Engineer: The target is the Clp R domain of chaperone protein ClpB from Brucella suis biovar 1.

Target sequence: IEKYTERVRGFIQSAQTFALSSGNQQFTPEHILKVLIDDDEGLAASLVERAGGRVGDVRMGLQSALEKLPKVSGGNDQLYLSQPLAKVFSLAEELASKAGDSFVTVERLLTALAMEKSAKTSEILSAAGVTPTALNRVINDMRKG

Starting minibinder: SKIVKMYKNYPPKELALALFFTMSQAGKKAKRIGKEFLKYFRKNRKKMKKVLKAARKLLKKVSKDKTLRKILEIFIKLLEKQLKSQ

Predicted complex (target, then binder):
Amino acid sequence: IEKYTERVRGFIQSAQTFALSSGNQQFTPEHILKVLIDDDEGLAASLVERAGGRVGDVRMGLQSALEKLPKVSGGNDQLYLSQPLAKVFSLAEELASKAGDSFVTVERLLTALAMEKSAKTSEILSAAGVTPTALNRVINDMRKG
Amino acid sequence: SKIVKMYKNYPPKELALALFFTMSQAGKKAKRIGKEFLKYFRKNRKKMKKVLKAARKLLKKVSKDKTLRKILEIFIKLLEKQLKSQ
Repeated sequence: IEKYTERVRGFIQSAQTFALSSGNQQFTPEHILKVLIDDDEGLAASLVERAGGRVGDVRMGLQSALEKLPKVSGGNDQLYLSQPLAKVFSLAEELASKAGDSFVTVERLLTALAMEKSAKTSEILSAAGVTPTALNRVINDMRKG
Repeated sequence: SKIVKMYKNYPPKELALALFFTMSQAGKKAKRIGKEFLKYFRKNRKKMKKVLKAARKLLKKVSKDKTLRKILEIFIKLLEKQLKSQ
């Protein structure tokens, strides 16, 4: 049983590629949220909207936060895990475990991004009208169907 | 080195995940990177024990991907060896 499924790992890999192509040295919660919100299937964007949030505000907050991240040129392809993101991953695994999930899914990762106070994504999502409580309610409703 | 500067002050749980992340990017260099990093903490037995515990938990969570499992097994073996040699 794998805690991080192939789908979530795909998003994590996309976020790593995004961070490297942007010239960033640190891998941050902002990078994760960016690829989740930009996904063509739109699960994260749909969850934000169903929780009462504004996806446009999330995108604007992400653009601002990502622009402020330090950039380097001529790097050697090393990307370092930021401490806030390490906490987000740990929290997502805890949330999935407590819910009885066999895997960390997009829904739990998004909730962790909203809950972890050391992560800029919690500020971004809160400012866009998304709370962890609203996300949990929407996720539970979706899981019942 | 740069890895030490970035991670030296992380709490044990985050340190285990962060070093695992860096080693997973390193390919063939993963074992060398792990050795170099853990050398700087060889006298901090209490922290390294907590890191080992966190790494073992991670191993249970990544069992499906054999490349990631191998990297984590290398990391755990390095920690075990270092804790034995004090």

Analyst: All structures and outcomes here come from computation, not from experiment.

Engineer: The first mutant changes the binder by F21L, K61L and S63K. F21 rests on target Q16, F27 and L79 through L81, K61 touches target K3 and salt-bridges target E93, and S63 makes a backbone hydrogen bond to target E2. Is it predicted to be a poorer binder than the start?

Analyst: Yes, a poorer one. The pose shifts, with L21 on target L81 and F89, L61 on target F103 and K63 on target E2. Losing the broad aromatic ring may matter, but no change is isolated.

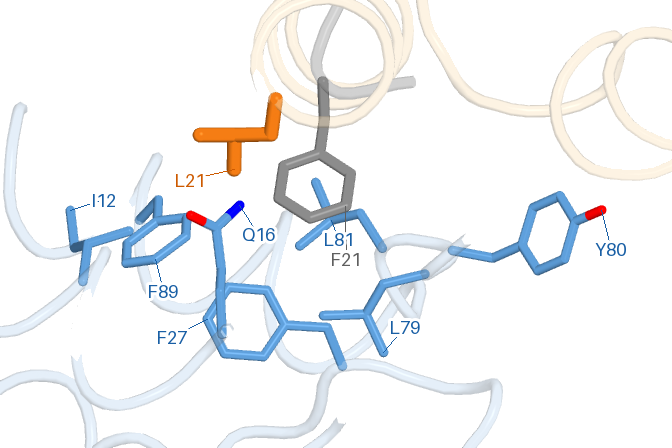
F21L, with the old side chain gray, the new one orange, and target residues including F27, L81 and F89 blue. Only one of the repeated predictions is pictured each time, with dashes for its possible hydrogen bonds; some don't hold up in repeat predictions, and the text doesn't count them.

Engineer: Does S63K with K81E, whose lysine has no stable target contact, tighten or loosen the modelled complex?

Analyst: Neither appreciably. K63 loses the bond to target E2 and sits near the like charge of target K3, so that bond seems dispensable. E81 makes no lasting contact.

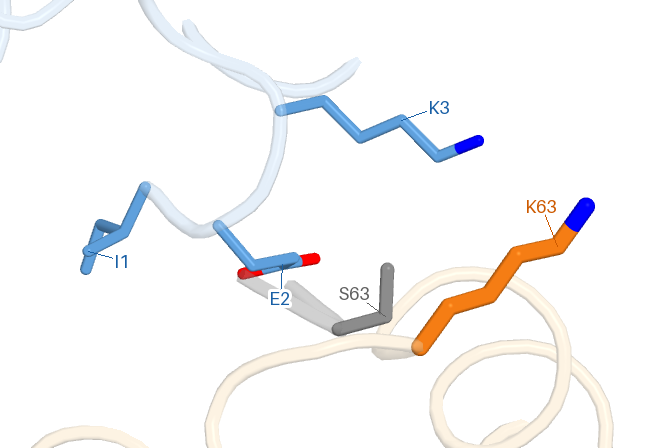
S63K beside target I1, E2 and K3.

Engineer: Binder Y10 touches target S82 and Q83 and hydrogen-bonds to the target backbone at L81 and Q83. Do Y10F, F21Y and K61L weaken predicted binding?

Analyst: No, it is about unchanged. F10 keeps the packing without the bonds, Y21 hydrogen-bonds to target Q16, and L61 leans on target E93. Retaining both rings may be what preserves the fit.

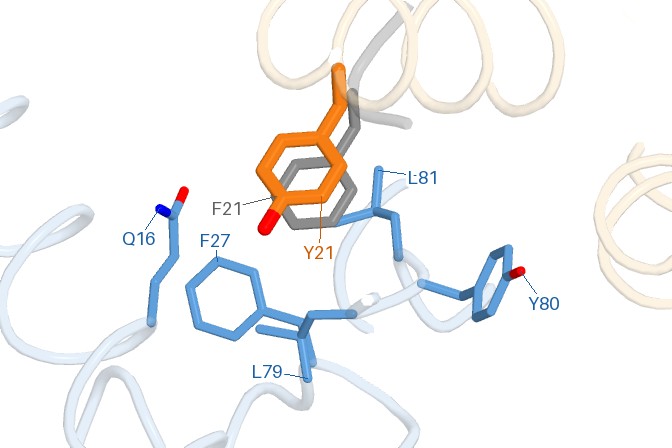
F21Y with target Q16, F27 and L81.

Engineer: K61H alone replaces the lysine paired with target E93. Does predicted binding go down?

Analyst: No, it stays roughly level. H61 still touches target K3 but lacks the salt bridge, which therefore looks inessential.

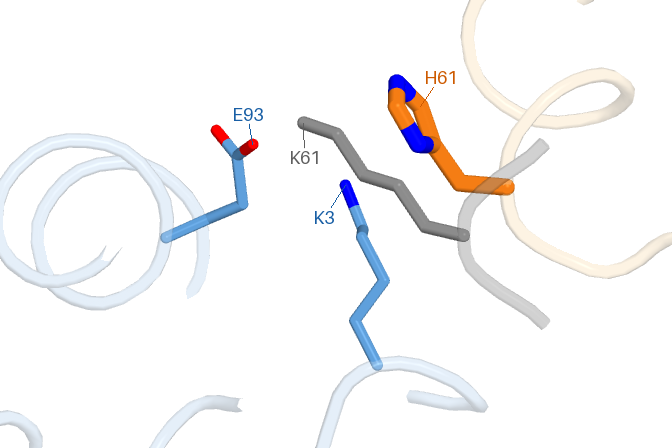
K61H with target K3 and E93.

Engineer: Binder M6 lies against target Q26 and Y80, Q25 grazes target Q16 and L79, and L68 has no regular partner. Which way does predicted binding move with M6S, Q25Y and L68Y?

Analyst: Sharply downward. In a shifted pose, S6 keeps only target Y80, Y25 meets target I12, Q13 and Q16, and Y68 meets target T5 and R9. Binder L17 and F21 lose some packing, so the added rings may displace better contacts.

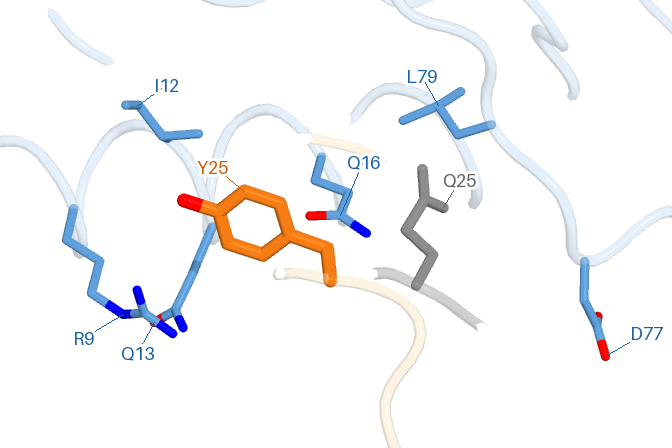
Q25Y with target I12, Q13 and Q16.

Engineer: Binder L17 sits against target L81, A86 and F89. Is a mutant with L17V and Q25Y a poorer binder in the model?

Analyst: Yes, poorer. The shorter V17 misses target L81, while Y25 again occupies target Q16 and binder F21 again loses it. That repetition suggests the tyrosine competes with F21.

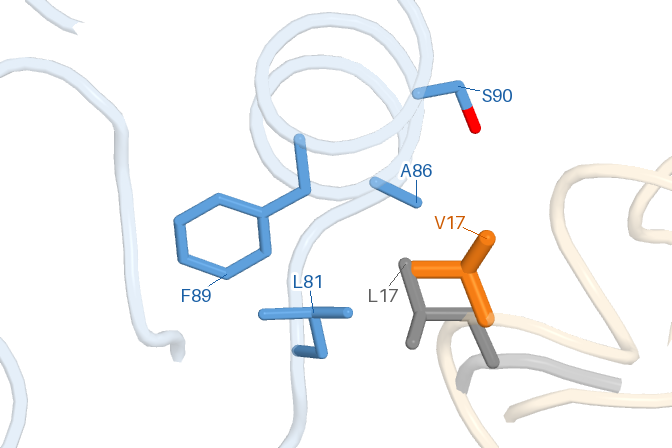
L17V with target L81, A86 and F89.

Engineer: Binder A18 touches target L81, and D65 brushes target E2 and R9. Do A18M and D65K tighten or loosen the modelled complex?

Analyst: They loosen it greatly, leaving no reliable pose. Methionine might crowd target L81, or lysine might repel target R9, but there are no trustworthy contacts to check.

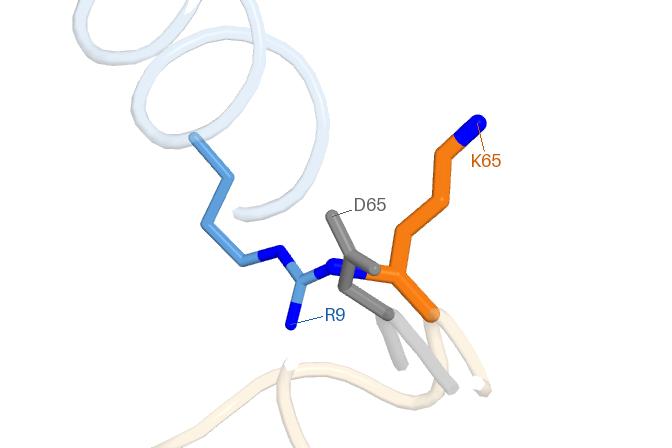
D65K near target R9, with the old binder laid onto the new pose.

Engineer: Binder K2 contacts target Y80, and E14 lies along target Q83, A86 and K87. Do K2L and E14A make a weaker predicted binder?

Analyst: Yes, weaker. L2 retains target Y80, but A14 only just reaches target A86. The likelier cost is losing glutamate's packing and its negative charge beside target K87.

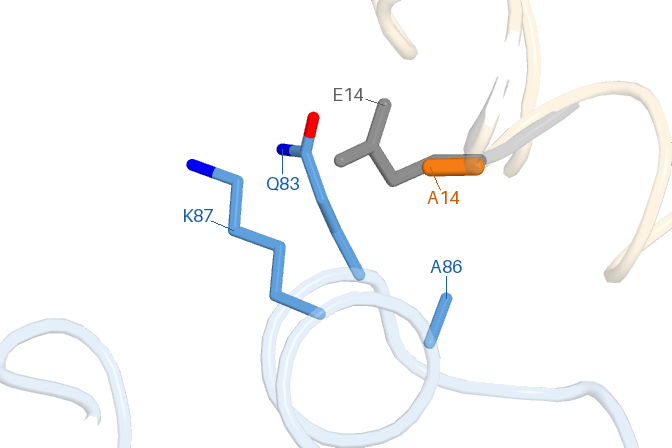
E14A with target Q83, A86 and K87.

Engineer: Binder K13 only skims target S90. After K13S, does predicted binding drop?

Analyst: No, it holds about level. S13 has no persistent contact, and the lysine probably contributes little.

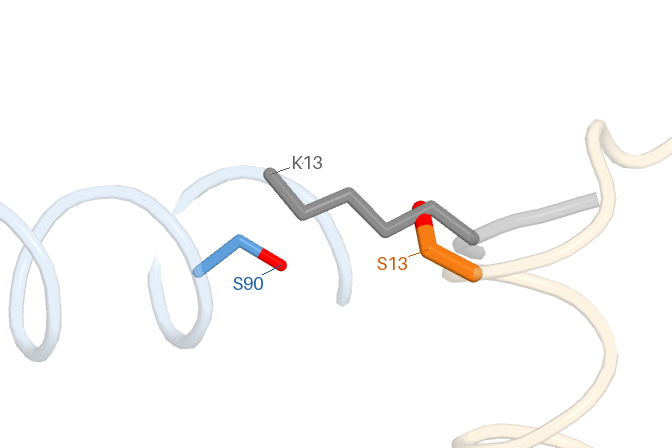
K13S near target S90.

Engineer: L17H, A18V and K61L alter two residues touching target L81 and the partner of target E93. Where does predicted binding go?

Analyst: Far downward, with no dependable pose to explain it. This is another mutant that enlarges binder A18, so crowding is plausible, though histidine could also contribute.

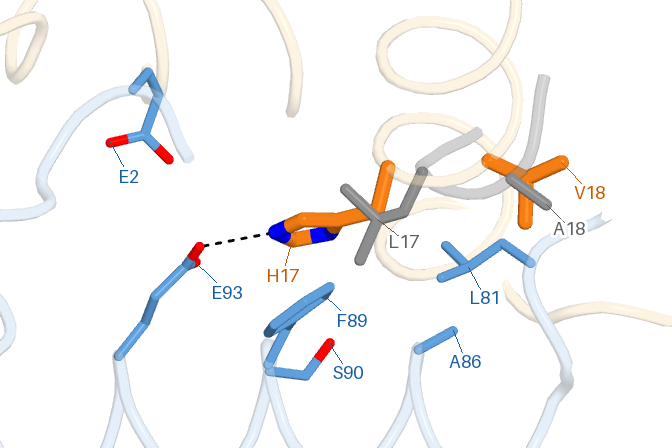
L17H and A18V with target L81, A86, F89, S90 and E93.

Engineer: Binder P11 has only a glancing contact with target Q83. Is P11S with F21L and S63K expected to bind more poorly?

Analyst: Yes, much more poorly, and its placement is uncertain. Both mutants carrying F21L fall behind, whereas S63K is tolerated elsewhere, which points toward the missing ring. Losing proline's rigidity may add to it.

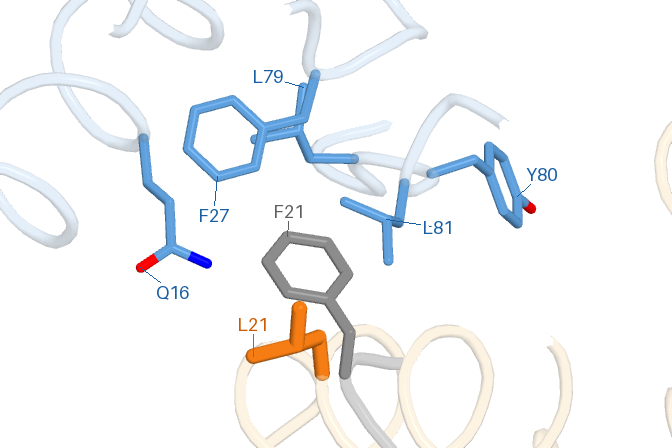
F21L with target Q16, F27 and L79 through L81.

Engineer: K61Y replaces the lysine at target K3 and E93, and T67I a threonine without a steady partner. Do they tighten or loosen the modelled complex?

Analyst: They tighten it, and this mutant replaces the start as the current lead. Y61 lies against target K3 and E93, while I67 makes no lasting contact. The ring may offer those long side chains more surface, though an effect of I67 within the binder is possible.

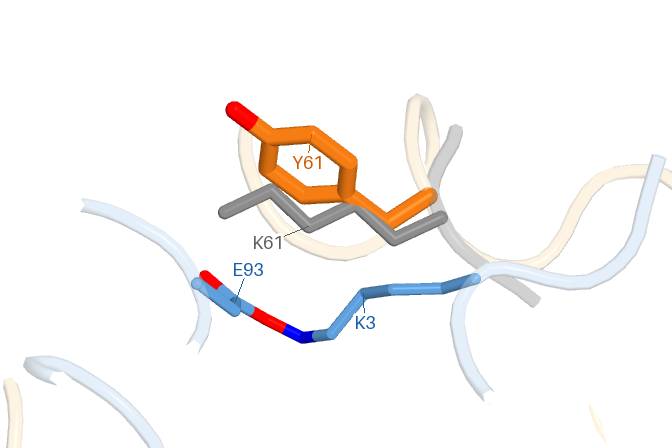
K61Y with target K3 and E93.

Engineer: In the current lead, K2 and M6 touch target Y80, and L17 touches target L81, A86 and F89. Do K2V, M6L and L17V weaken predicted binding?

Analyst: No, it is much the same, so they are not kept. The pose shifts and V2 loses contact, but L6 and V17 retain those partners. Valine's tolerance here casts more suspicion on Q25Y in their earlier pairing.

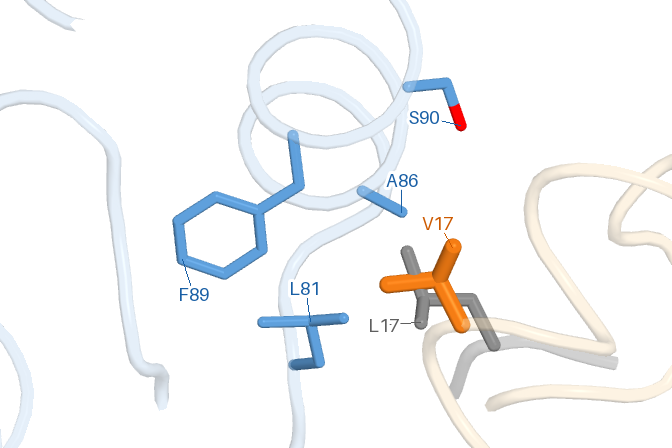
L17V with target L81, A86, F89 and S90.

Engineer: Binder T22 scarcely reaches target Q78 and Y80. After T22Q, does predicted binding fall?

Analyst: No, it rises, and Q22 joins the current lead. It hydrogen-bonds to the backbone of target L79 and rests on target Y80, while binder Y61 gains target F103. This change stands alone, and glutamine's extra length probably brings its amide within reach of the loop.

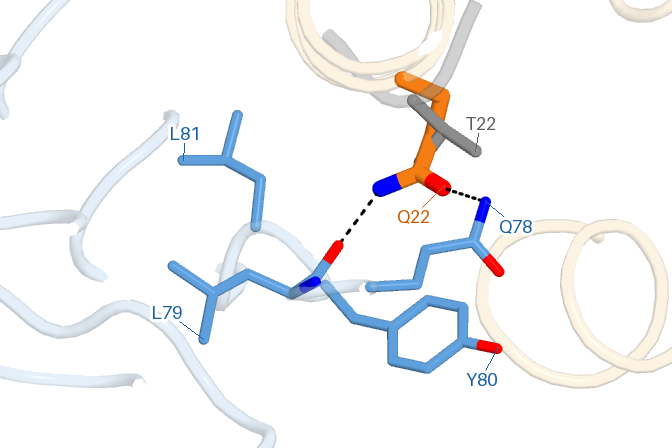
T22Q with target Q78 through L81.

Engineer: Binder P11 still grazes target Q83, and L68 now rests on target R9. Which way do P11E and L68Y move predicted binding?

Analyst: Hardly at all, so neither is kept. E11 remains marginal, and Y68 adds a hydrogen bond to target Q13. Binder Y61 trades its bond to target E93 for one to target S97, so gains and losses may cancel.

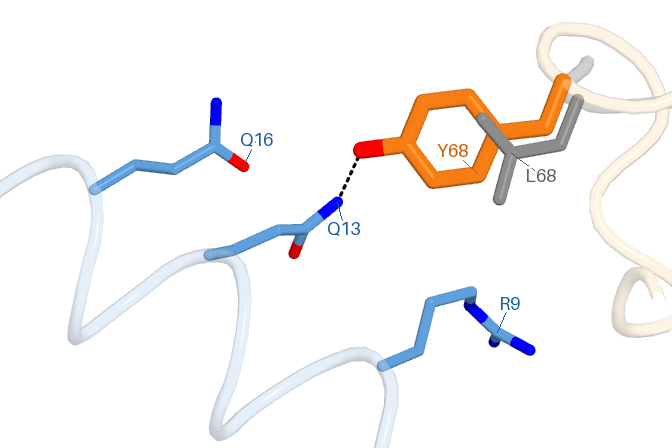
L68Y with target R9, Q13 and Q16.

Engineer: A18Y and Q22Y replace the alanine on target L81 and the glutamine bonded to target L79. Is this a poorer predicted binder than the current lead?

Analyst: Yes, far poorer, with no credible pose. Every mutant enlarging A18 fares this way, suggesting little room there, though each carries other changes. This one also gives up the Q22 amide.

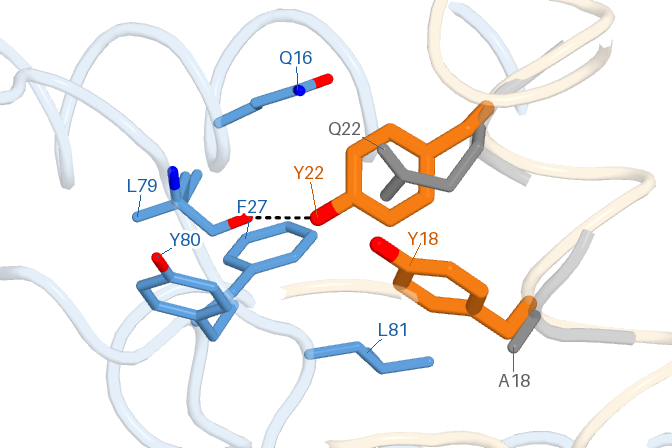
Q22Y and A18Y near target L79, Y80 and L81, with the old binder laid onto the new pose.

Engineer: Binder M6 touches target Y80, L17 now touches target A86 and S90, and R56 has no stable partner. Do M6N, L17H and R56K tighten or loosen the modelled complex?

Analyst: They tighten it slightly, and all carry forward. N6 keeps target Y80 and hydrogen-bonds to target Q26. H17 lies on target F89 and bonds to target S90 and E93, while K56 stays unengaged. Histidine seems to suit this partly polar patch, making A18V the stronger suspect in the earlier L17H mutant.

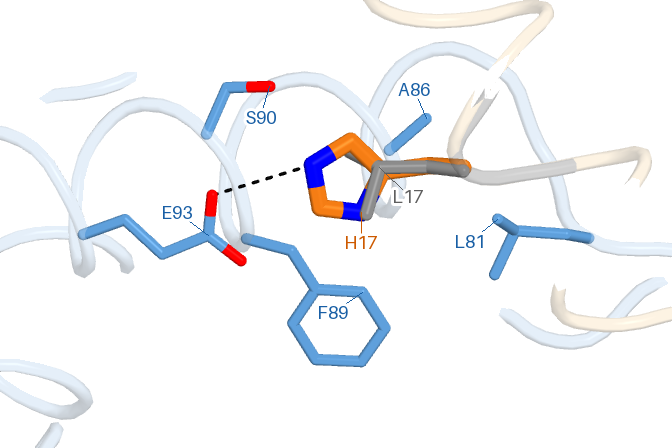
L17H with target F89, S90 and E93.

Engineer: Neither S24 nor M48 of the binder contacts the target consistently. Do S24L and M48L weaken predicted binding?

Analyst: No, they strengthen it slightly and enter the current lead. Neither leucine holds a target contact, so the interface does not explain it. Leucine's preference for helices might steady the binder.

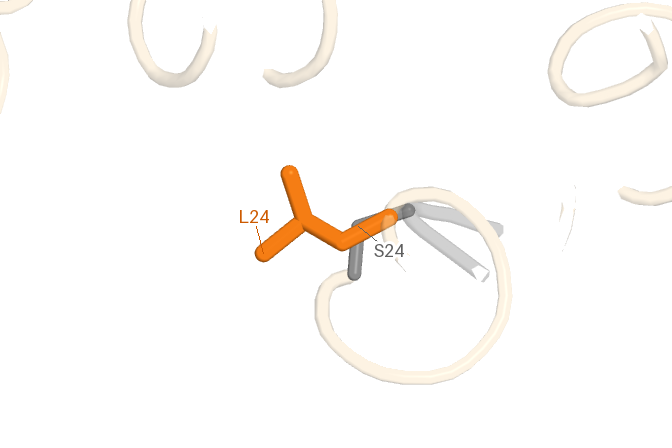
S24L, with no target residue close enough to draw.

Engineer: Binder L78 also lacks a steady target contact. After L78Q, does predicted binding go down?

Analyst: Yes, slightly, so leucine stays. The glutamine finds no partner either, but binder N6 and H17 lose their bonds to target Q26 and S90 respectively. A polar residue here may disturb the binder's own packing.

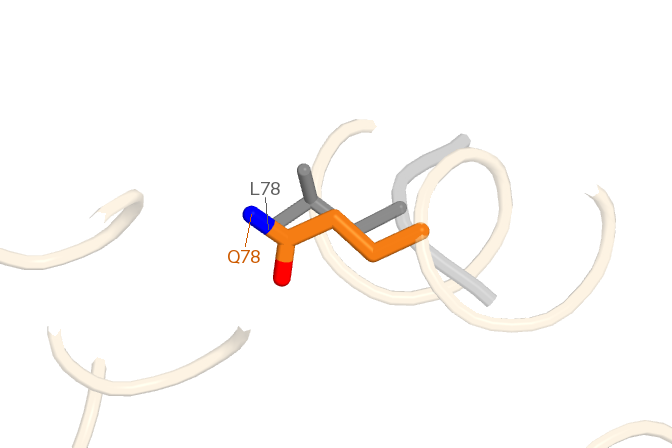
L78Q, with no target residue near enough to show.

Engineer: Which design is best overall?

Analyst: The current lead, carrying M6N, L17H, T22Q, S24L, M48L, R56K, K61Y and T67I. It is predicted to bind far better than the start, with a confidently modelled interface.

Final sequence: SKIVKNYKNYPPKELAHALFFQMLQAGKKAKRIGKEFLKYFRKNRKKLKKVLKAAKKLLKYVSKDKILRKILEIFIKLLEKQLKSQ

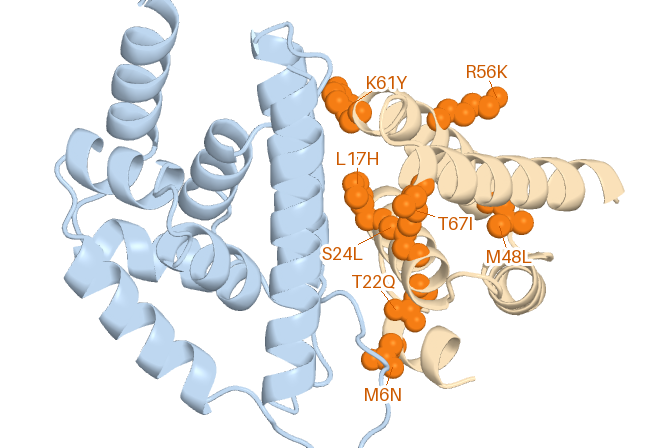
The whole final complex, with the target pale blue, the binder pale orange and side chains that differ from the start as orange spheres.

Engineer: What does this target want from a binder?

Analyst: The predictions favor a close fit around target L79 through Q83. That means an aromatic ring at binder position 21, a small alanine at 18, and glutamine at 22 to reach the loop's backbone, the only gain traced to a single change. Binder Y7, Y10 and Q25 also bond to that backbone, while N6 touches target Y80 and bonds to target Q26.

Along the adjoining helix, they favor binder E14 beside target K87, histidine or an aliphatic residue at 17 near target F89, and tyrosine at 61 against target E93 and nearby F103. Binder D65 pairs with target R9, and leucines at binder positions 24, 48 and 78 may help indirectly.

They disfavor bulk at binder position 18, leucine at 21, tyrosine at 25, alanine at 14 and possibly lysine at 65, though each of those warnings is inferred from mutants with several changes.